Biochemist: The target is a bacterial DUF739 domain-containing protein: MIKTNELKGIITKNGLTQKQIAGKIGITPKTFYEKMKKGVFGSDEIQIMIDFLGIENPSEIFFTKQVTLKDTKNN

The starting nanobody, numbered sequentially along its chain, is: DVQLVESGGGSVQAGGSLRLSCAASGRTSGIETMAWFRQAPGKEREFVVAIIRKIGVTSYADSVKGRFTISVDNAKDTVYLQMNSLKPEDTAVYYCAAAYIVTNVESDMNYWGLGTQVTVSS

Co-folded model of the target and the binder:
Amino acid sequence: MIKTNELKGIITKNGLTQKQIAGKIGITPKTFYEKMKKGVFGSDEIQIMIDFLGIENPSEIFFTKQVTLKDTKNN
Amino acid sequence: DVQLVESGGGSVQAGGSLRLSCAASGRTSGIETMAWFRQAPGKEREFVVAIIRKIGVTSYADSVKGRFTISVDNAKDTVYLQMNSLKPEDTAVYYCAAAYIVTNVESDMNYWGLGTQVTVSS
Repeated sequence: MIKTNELKGIITKNGLTQKQIAGKIGITPKTFYEKMKKGVFGSDEIQIMIDFLGIENPSEIFFTKQVTLKDTKNN
Repeated sequence: DVQLVESGGGSVQAGGSLRLSCAASGRTSGIETMAWFRQAPGKEREFVVAIIRKIGVTSYADSVKGRFTISVDNAKDTVYLQMNSLKPEDTAVYYCAAAYIVTNVESDMNYWGLGTQVTVSS
């Protein structure tokens, strides 16, 4: 699942709204909100967002943070 | 259906290298993610690496960053895992996985290979 709060933060830092990002991707705002709620986007949509928002570390946003082996020794 | 076949596993001494391959066949056009997971004896299967095949964005487990590199050859529907500086802790069965969505979560994977054994001896 993607980190929706971080993506929202990047959108806001760029002075944009989620509605504007939906328009850039070519989907409705409703569809964008649903994808944000599910935490799933297609690769074409992700590429557009990386380019438009200047995302430098897309893996931190579009992949779930996995607990490392070092950290999982406590679980 | 999609079939995943791993190869390249084997035994190596600590500090050595291995290169795994995972060839996908069948209806692969909808696959967004290819990934490697591993399972050591007596442990749960854990994430190693994922790649968004069309755009090359990757996610690595912290335990393998800087030592493992994933790459994709989309013309052959094949991913490779270059494993350098291997440690005994890397000993596991390595599984290739594929998903229709962008994900690195085990339960989201739609297809799994049978796995290939990697053994790293001290």

Structural biologist: All structures and binding changes here are computed by a model, not measured.

Biochemist: Ile101 in the binder's CDR3 rests against target Val40. Is binding preserved in the I101H variant?

Structural biologist: Yes, it is predicted to be essentially preserved. Histidine keeps the Val40 contact, so a branched hydrocarbon seems unnecessary there. The starting design remains our reference.

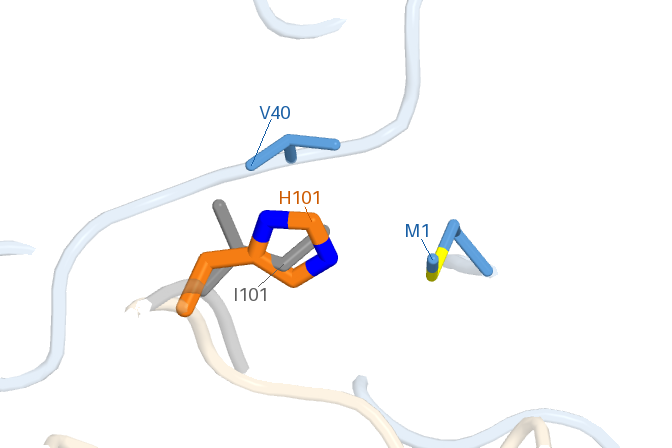
I101H near target Met1 and Val40, with the old side chain gray, the new one orange and target residues blue. Throughout, dashed lines are the polar contacts of just the one model drawn; the text counts only contacts that most of the models share.

Biochemist: CDR3 Thr103 only grazes target Phe63. If the reference acquires T103W, which way does binding move?

Structural biologist: Sharply downward, the model predicts. It finds no convincing placement for the binder, perhaps because the large indole cannot fit beside Phe63.

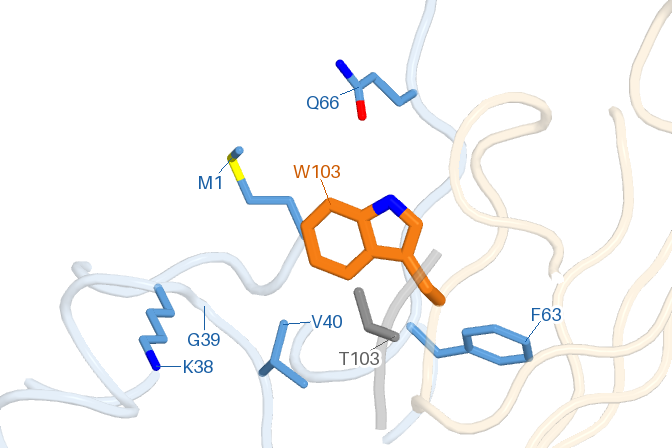
T103W with target Val40, Phe63 and Gln66.

Biochemist: The binder's Ser59, in CDR2, touches target Phe63. How does S59L change binding?

Structural biologist: It leaves predicted binding as is. Leucine keeps Phe63 and reaches the target's own Ser59, which also gains a hydrogen bond to the backbone of binder Thr58. These additions bring no evident benefit.

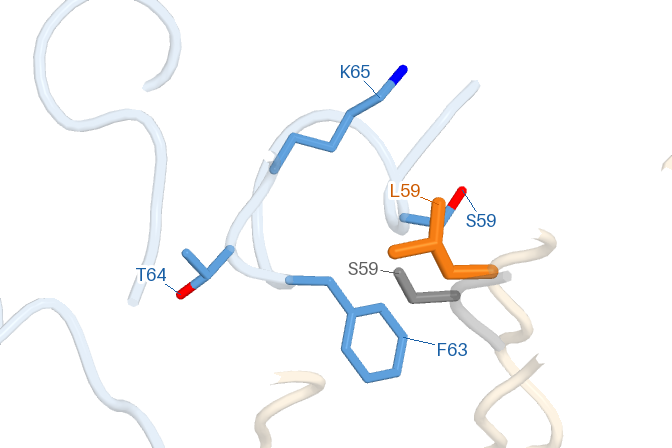
S59L with target Ser59, Phe63, Thr64 and Lys65.

Biochemist: CDR2 Ile55 lies against target Ile46 and Gln47, and binder Ser59 against Phe63. Does binding go down with I55L+S59Y?

Structural biologist: Yes, in the prediction it does. Both keep their partners, while leucine adds target Ser43 and tyrosine adds target Ser59, Thr64 and Lys65. The wider contacts don't explain the loss, and neither mutation can be singled out.

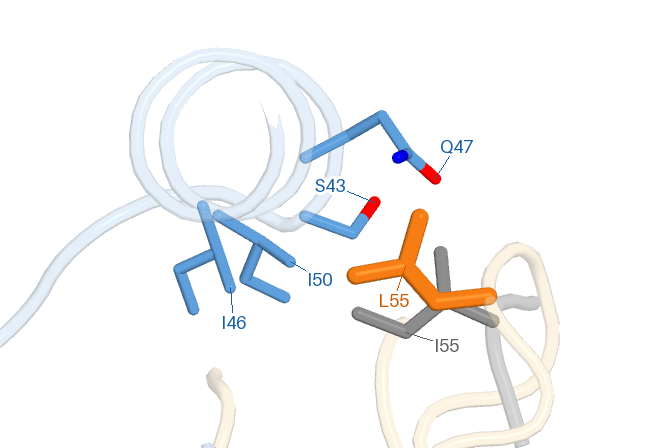
I55L with target Ser43, Ile46, Gln47 and Ile50.

Biochemist: Binder Thr58 and Thr103 brush target Phe63, with Thr58 also near target Ser59. CDR3 Asn104 touches Phe63 and hydrogen-bonds to target Thr64 and Gln66. Is T58S+T103S+N104I tighter or looser than the reference?

Structural biologist: Neither; modelled affinity matches. Ile104 keeps touching Phe63 and Thr64 but loses the hydrogen bonds, and binder Phe47 leaves Gln66. Meanwhile, Ser58's backbone bonds to target Ser59, binder Thr33 meets Phe63, and Ser103 stays marginal. Gains and losses may cancel.

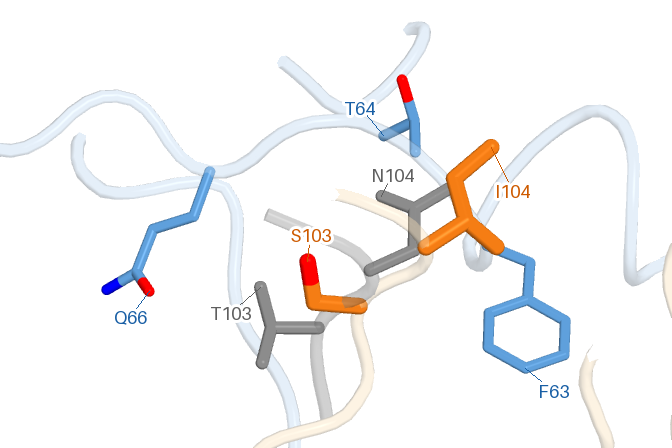
N104I and T103S with target Phe63, Thr64 and Gln66.

Biochemist: In CDR2, Ile52 contacts target Ser43 and Phe63, Val57 contacts target Pro58, Ser59 and Phe63, and Thr58 skims those last two. Does binding hold up in I52M+V57Y+T58A?

Structural biologist: It holds and is predicted to improve, making this the new reference. Met52 bridges target Ile46 and Phe63, Tyr57 lies against Ile50 and Pro58, and Ala58's backbone bonds to target Ser59. Binder Phe47 loses Gln66, and Asn104 eases off Thr64. Longer side chains probably cover the hydrophobic helical surface better, though the three mutations share the credit.

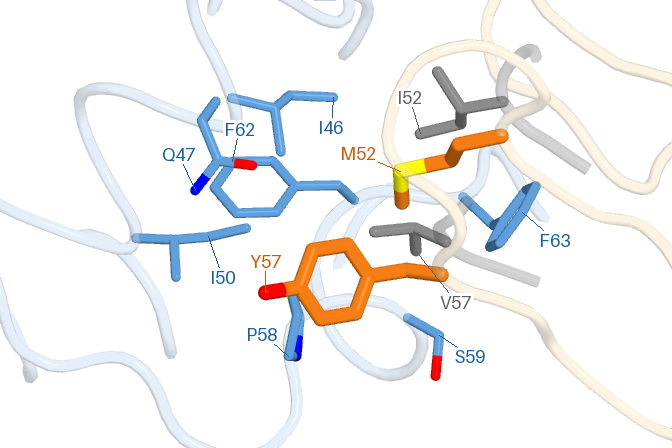
V57Y and I52M with target Ile46, Ile50, Pro58 and Phe63.

Biochemist: CDR2 Ala50 sits against target Phe63. Where would A50H take binding?

Structural biologist: Far downward, by prediction, with no reliable complex emerging. Alanine's small methyl probably leaves room for Phe63 that a histidine ring would occupy.

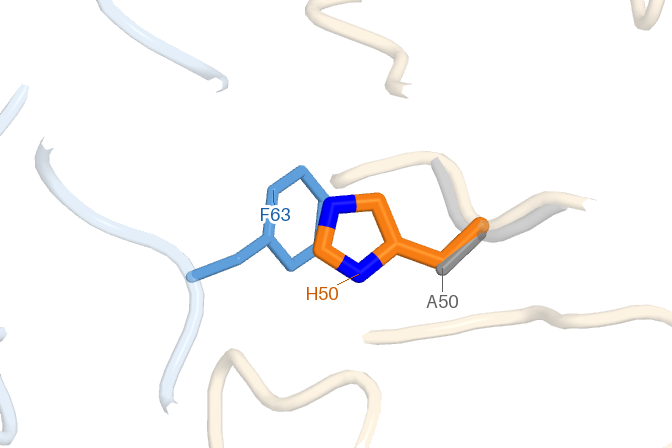
A50H, overlaid on the earlier design's pose, with target Phe63.

Biochemist: Besides Ala50 on target Phe63, the binder has Met52 on Ile46 and Phe63, and Ile55 on Ser43, Ile46 and Gln47. What does A50Y+M52Y+I55Y do?

Structural biologist: It severely erodes predicted binding, and the model cannot settle on an arrangement. Three aromatic rings plausibly overcrowd this surface, although their separate effects are unresolved.

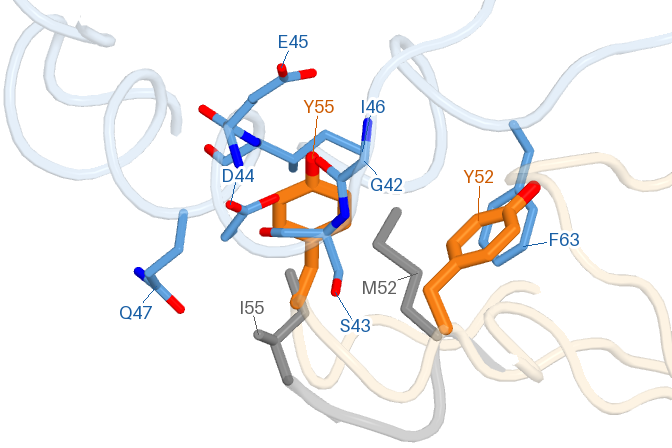
I55Y and M52Y, overlaid on the earlier design's pose, with target Ser43, Ile46, Gln47 and Phe63.

Biochemist: CDR1 Glu32 hydrogen-bonds to target Ser43's side chain and backbone. CDR3 Val102 touches target Ile46 and Phe63, and its backbone bonds to Thr64. Does binding fall with E32Y+V102W?

Structural biologist: Yes, it is expected to fall steeply, and no trustworthy binding mode appears. Losing the carboxylate that holds Ser43 could be responsible, as could forcing tryptophan into valine's space.

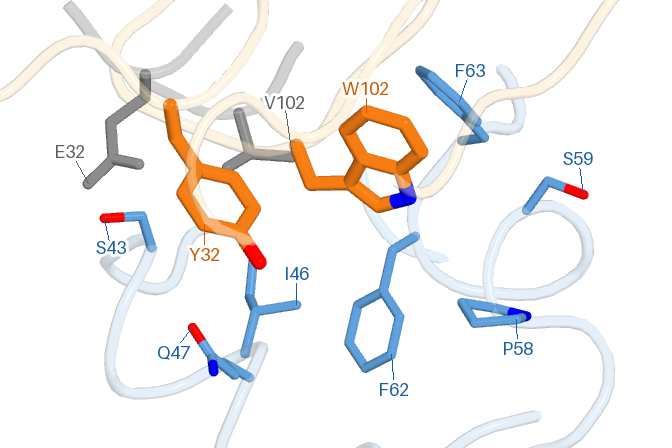
V102W and E32Y with target Ser43, Ile46, Phe62 and Phe63.

Biochemist: CDR1 Thr33 makes only glancing contact with target Phe63. Is T33E a tighter or a looser binder?

Structural biologist: Looser, as modelled. Glutamate hardly engages Phe63 either. Binder Thr103 gains a hydrogen bond to target Thr64's backbone, but Val102 loses target Ile46. A charge beside this hydrophobic patch may disturb its packing.

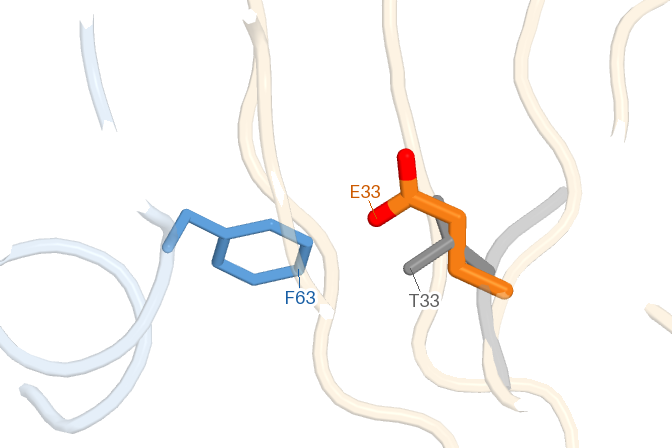
T33E with target Phe63.

Biochemist: Binder Ala50 meets target Phe63, while CDR3 Asp108 lightly brushes target Thr64. Is binding retained in A50R+D108T?

Structural biologist: No, predicted binding is greatly reduced, with no dependable docking. I suspect arginine crowds Phe63, as histidine seemed to, but D108T could contribute.

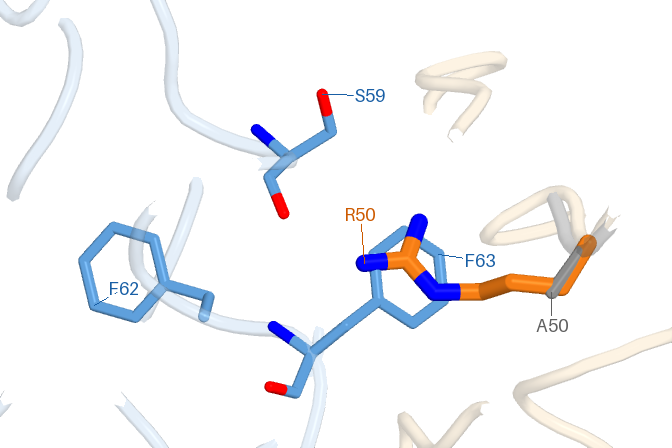
A50R, overlaid on the earlier design's pose, with target Ser59, Phe62 and Phe63.

Biochemist: Binder Val102 contacts target Ile46 and Phe63 and bonds to Thr64 through its backbone, while Thr103 skims Phe63 and Thr64. Which direction does V102I+T103S move binding?

Structural biologist: Upward, the model suggests, and this becomes the reference. Ile102 keeps Ile46 and Phe63, though the backbone bond no longer shows, and Ser103 remains peripheral. Isoleucine's extra carbon may fill the space better, but this pair alone cannot establish that.

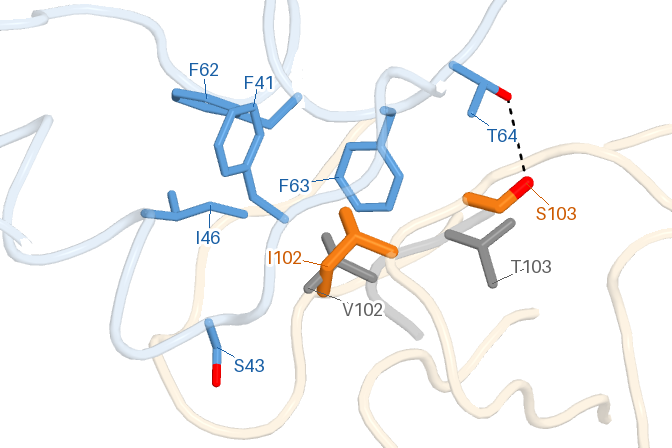
V102I and T103S with target Ile46, Phe62, Phe63 and Thr64.

Biochemist: Binder Tyr57 covers target Ile50 and Pro58, binder Ser59 touches Phe63, and Asn104 now only skirts target Phe63 through Gln66. What is the effect of Y57R+S59N+N104L?

Structural biologist: A large loss of predicted binding. Arg57 keeps Pro58 but loses Ile50, and Glu32 loses its bond to target Ser43's backbone. Those losses may outweigh the gains: Asn59 bonds to target Ser59's backbone, Met52 reaches Phe62, and Leu104 contacts Phe63 and Lys65 while pairing backbones with Thr64. No single mutation is isolated.

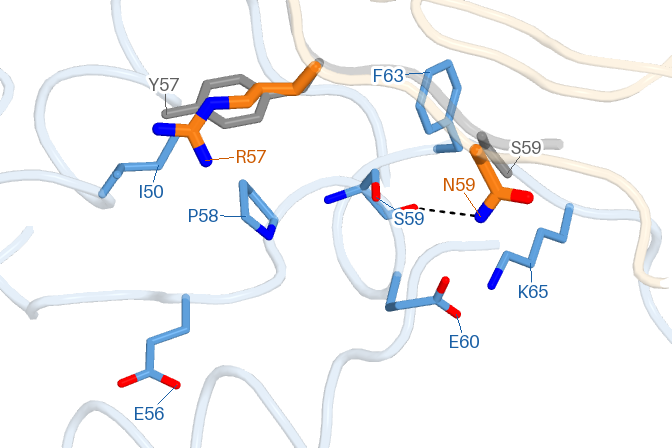
Y57R and S59N with target Ile50, Pro58, Ser59 and Phe63.

Biochemist: Binder Ser59 touches target Phe63, and CDR3 Glu106 has no consistent partner. Does binding drop with S59N+E106S?

Structural biologist: No, it stays level in the model. Asn59 keeps Phe63, Ser106 stays unengaged, and binder Asn104 gains target Lys65. That makes S59N a less likely cause of the previous loss.

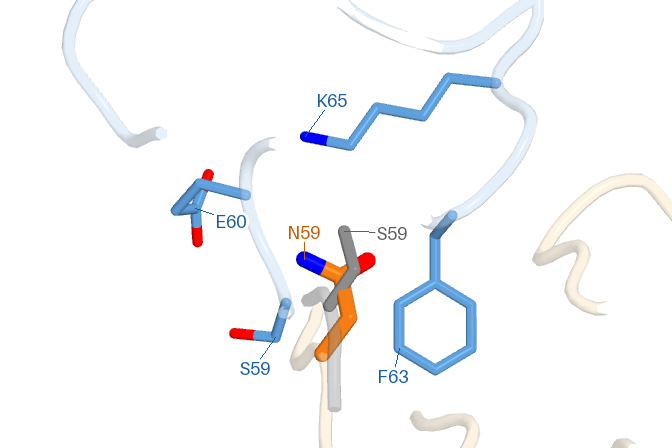
S59N with target Ser59, Glu60, Phe63 and Lys65.

Biochemist: Binder Met52 spans target Ile46 and Phe63. Is M52Y tighter or looser?

Structural biologist: Much looser by prediction, with no credible placement. A rigid ring probably cannot fit where methionine bends. This mutation alone could account for the triple-tyrosine result.

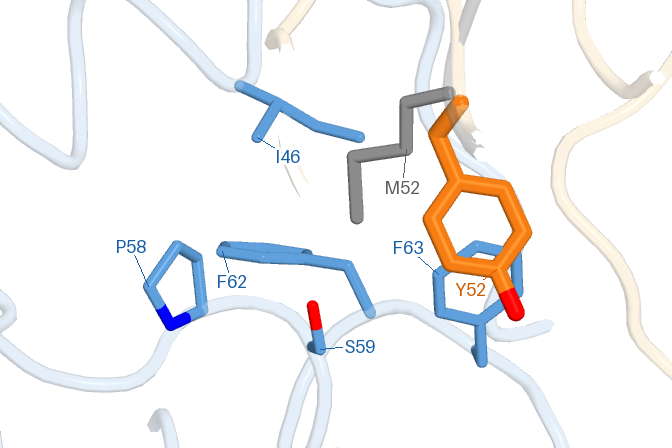
M52Y, overlaid on the earlier design's pose, with target Ile46, Phe62 and Phe63.

Biochemist: Binder Ile102 also lies against target Ile46 and Phe63. Is binding preserved on reverting it with I102V?

Structural biologist: No, computed binding is reduced. Valine keeps both partners, but binder Val105 loses target Lys65. With Ser103 unchanged, this supports isoleucine's part in the earlier gain, probably through a fuller fit.

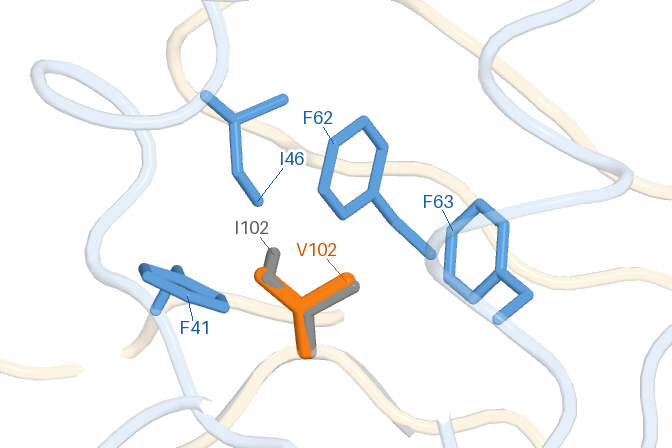
I102V with target Phe41, Ile46, Phe62 and Phe63.

Biochemist: Binder Asn104 sits loosely along target Phe63, Thr64, Lys65 and Gln66. If it changes through N104M, where does binding go?

Structural biologist: Upward in the prediction, so this becomes the reference. Met104 settles against Phe63 and Lys65 and forms a backbone-to-backbone hydrogen bond with Thr64. Its flexible, nonpolar chain likely suits the ring and lysine's hydrocarbon stem. Leucine made the same contacts, so its companion mutations may have masked a benefit.

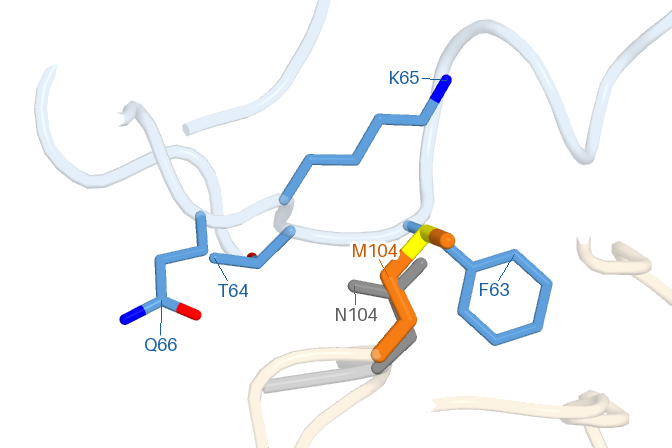
N104M with target Phe63, Thr64, Lys65 and Gln66.

Biochemist: Binder Ile101 still leans on target Val40. How does I101M affect binding?

Structural biologist: Predicted binding is about unchanged. Methionine only grazes Val40 and Thr64, while binder Met52 picks up target Phe62. As with histidine, the position seems permissive, and the reference stands.

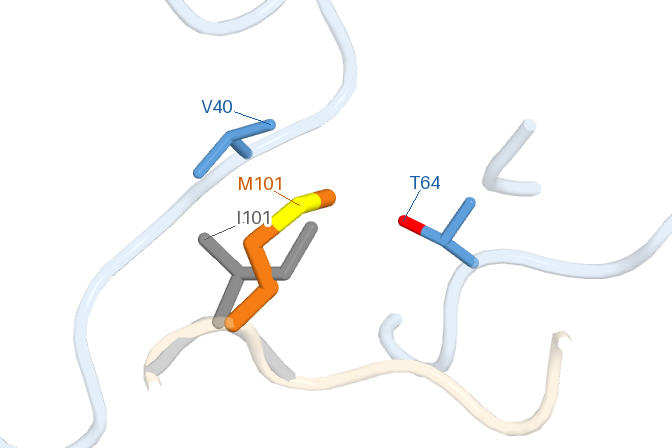
I101M with target Val40 and Thr64.

Biochemist: Binder Met52 continues to bridge target Ile46 and Phe63. Does binding go down with the reversion M52I?

Structural biologist: Yes, the predicted drop is large. Isoleucine keeps Phe63 but misses Ile46, and binder Met104 also loses Phe63. Methionine's unbranched reach appears important in this setting.

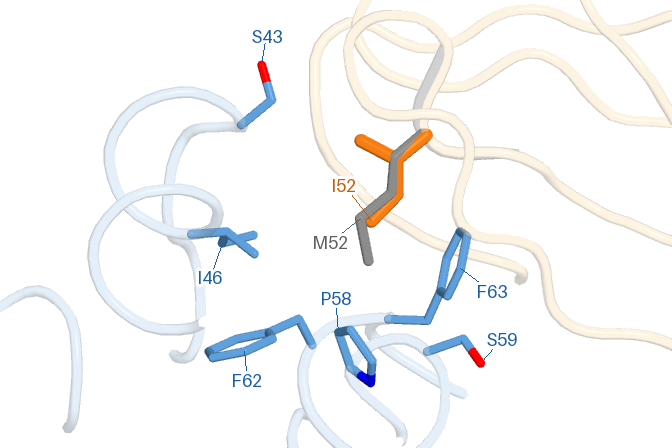
M52I with target Ser43, Ile46, Phe62 and Phe63.

Biochemist: Which design comes out best overall?

Structural biologist: The one carrying I52M+V57Y+T58A+V102I+T103S+N104M. It is predicted to bind far better than the start, with moderate confidence in its interface: DVQLVESGGGSVQAGGSLRLSCAASGRTSGIETMAWFRQAPGKEREFVVAIMRKIGYASYADSVKGRFTISVDNAKDTVYLQMNSLKPEDTAVYYCAAAYIISMVESDMNYWGLGTQVTVSS

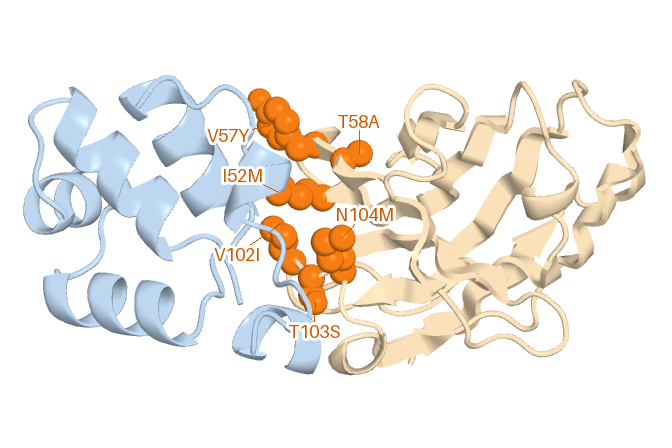
The final complex, with the target pale blue, the binder pale orange and side chains differing from the start as orange spheres.

Biochemist: So what does this target want from a binder?

Structural biologist: The predictions favor a close hydrophobic fit around target Phe63 and nearby Ile46. On the binder, that means small alanine at 50, flexible methionine at 52 and 104, and isoleucine over valine at 102. Binder Ile55 adds cover on Ile46, and Tyr57 extends it to target Ile50 and Pro58, though neither was tested alone.

Hydrogen bonds border that patch, from binder Glu32 to target Ser43, from Ala58's backbone to target Ser59, and from binder residues 102 to 104 to target Thr64. Binder positions 59 and 101 tolerate some variety.

The predictions disfavor bulk at binder positions 50 and 103, tyrosine or isoleucine at 52, and glutamate at 33. Extra contacts alone do not reliably help; the favored side chains seem to fill the space around Phe63 without crowding it.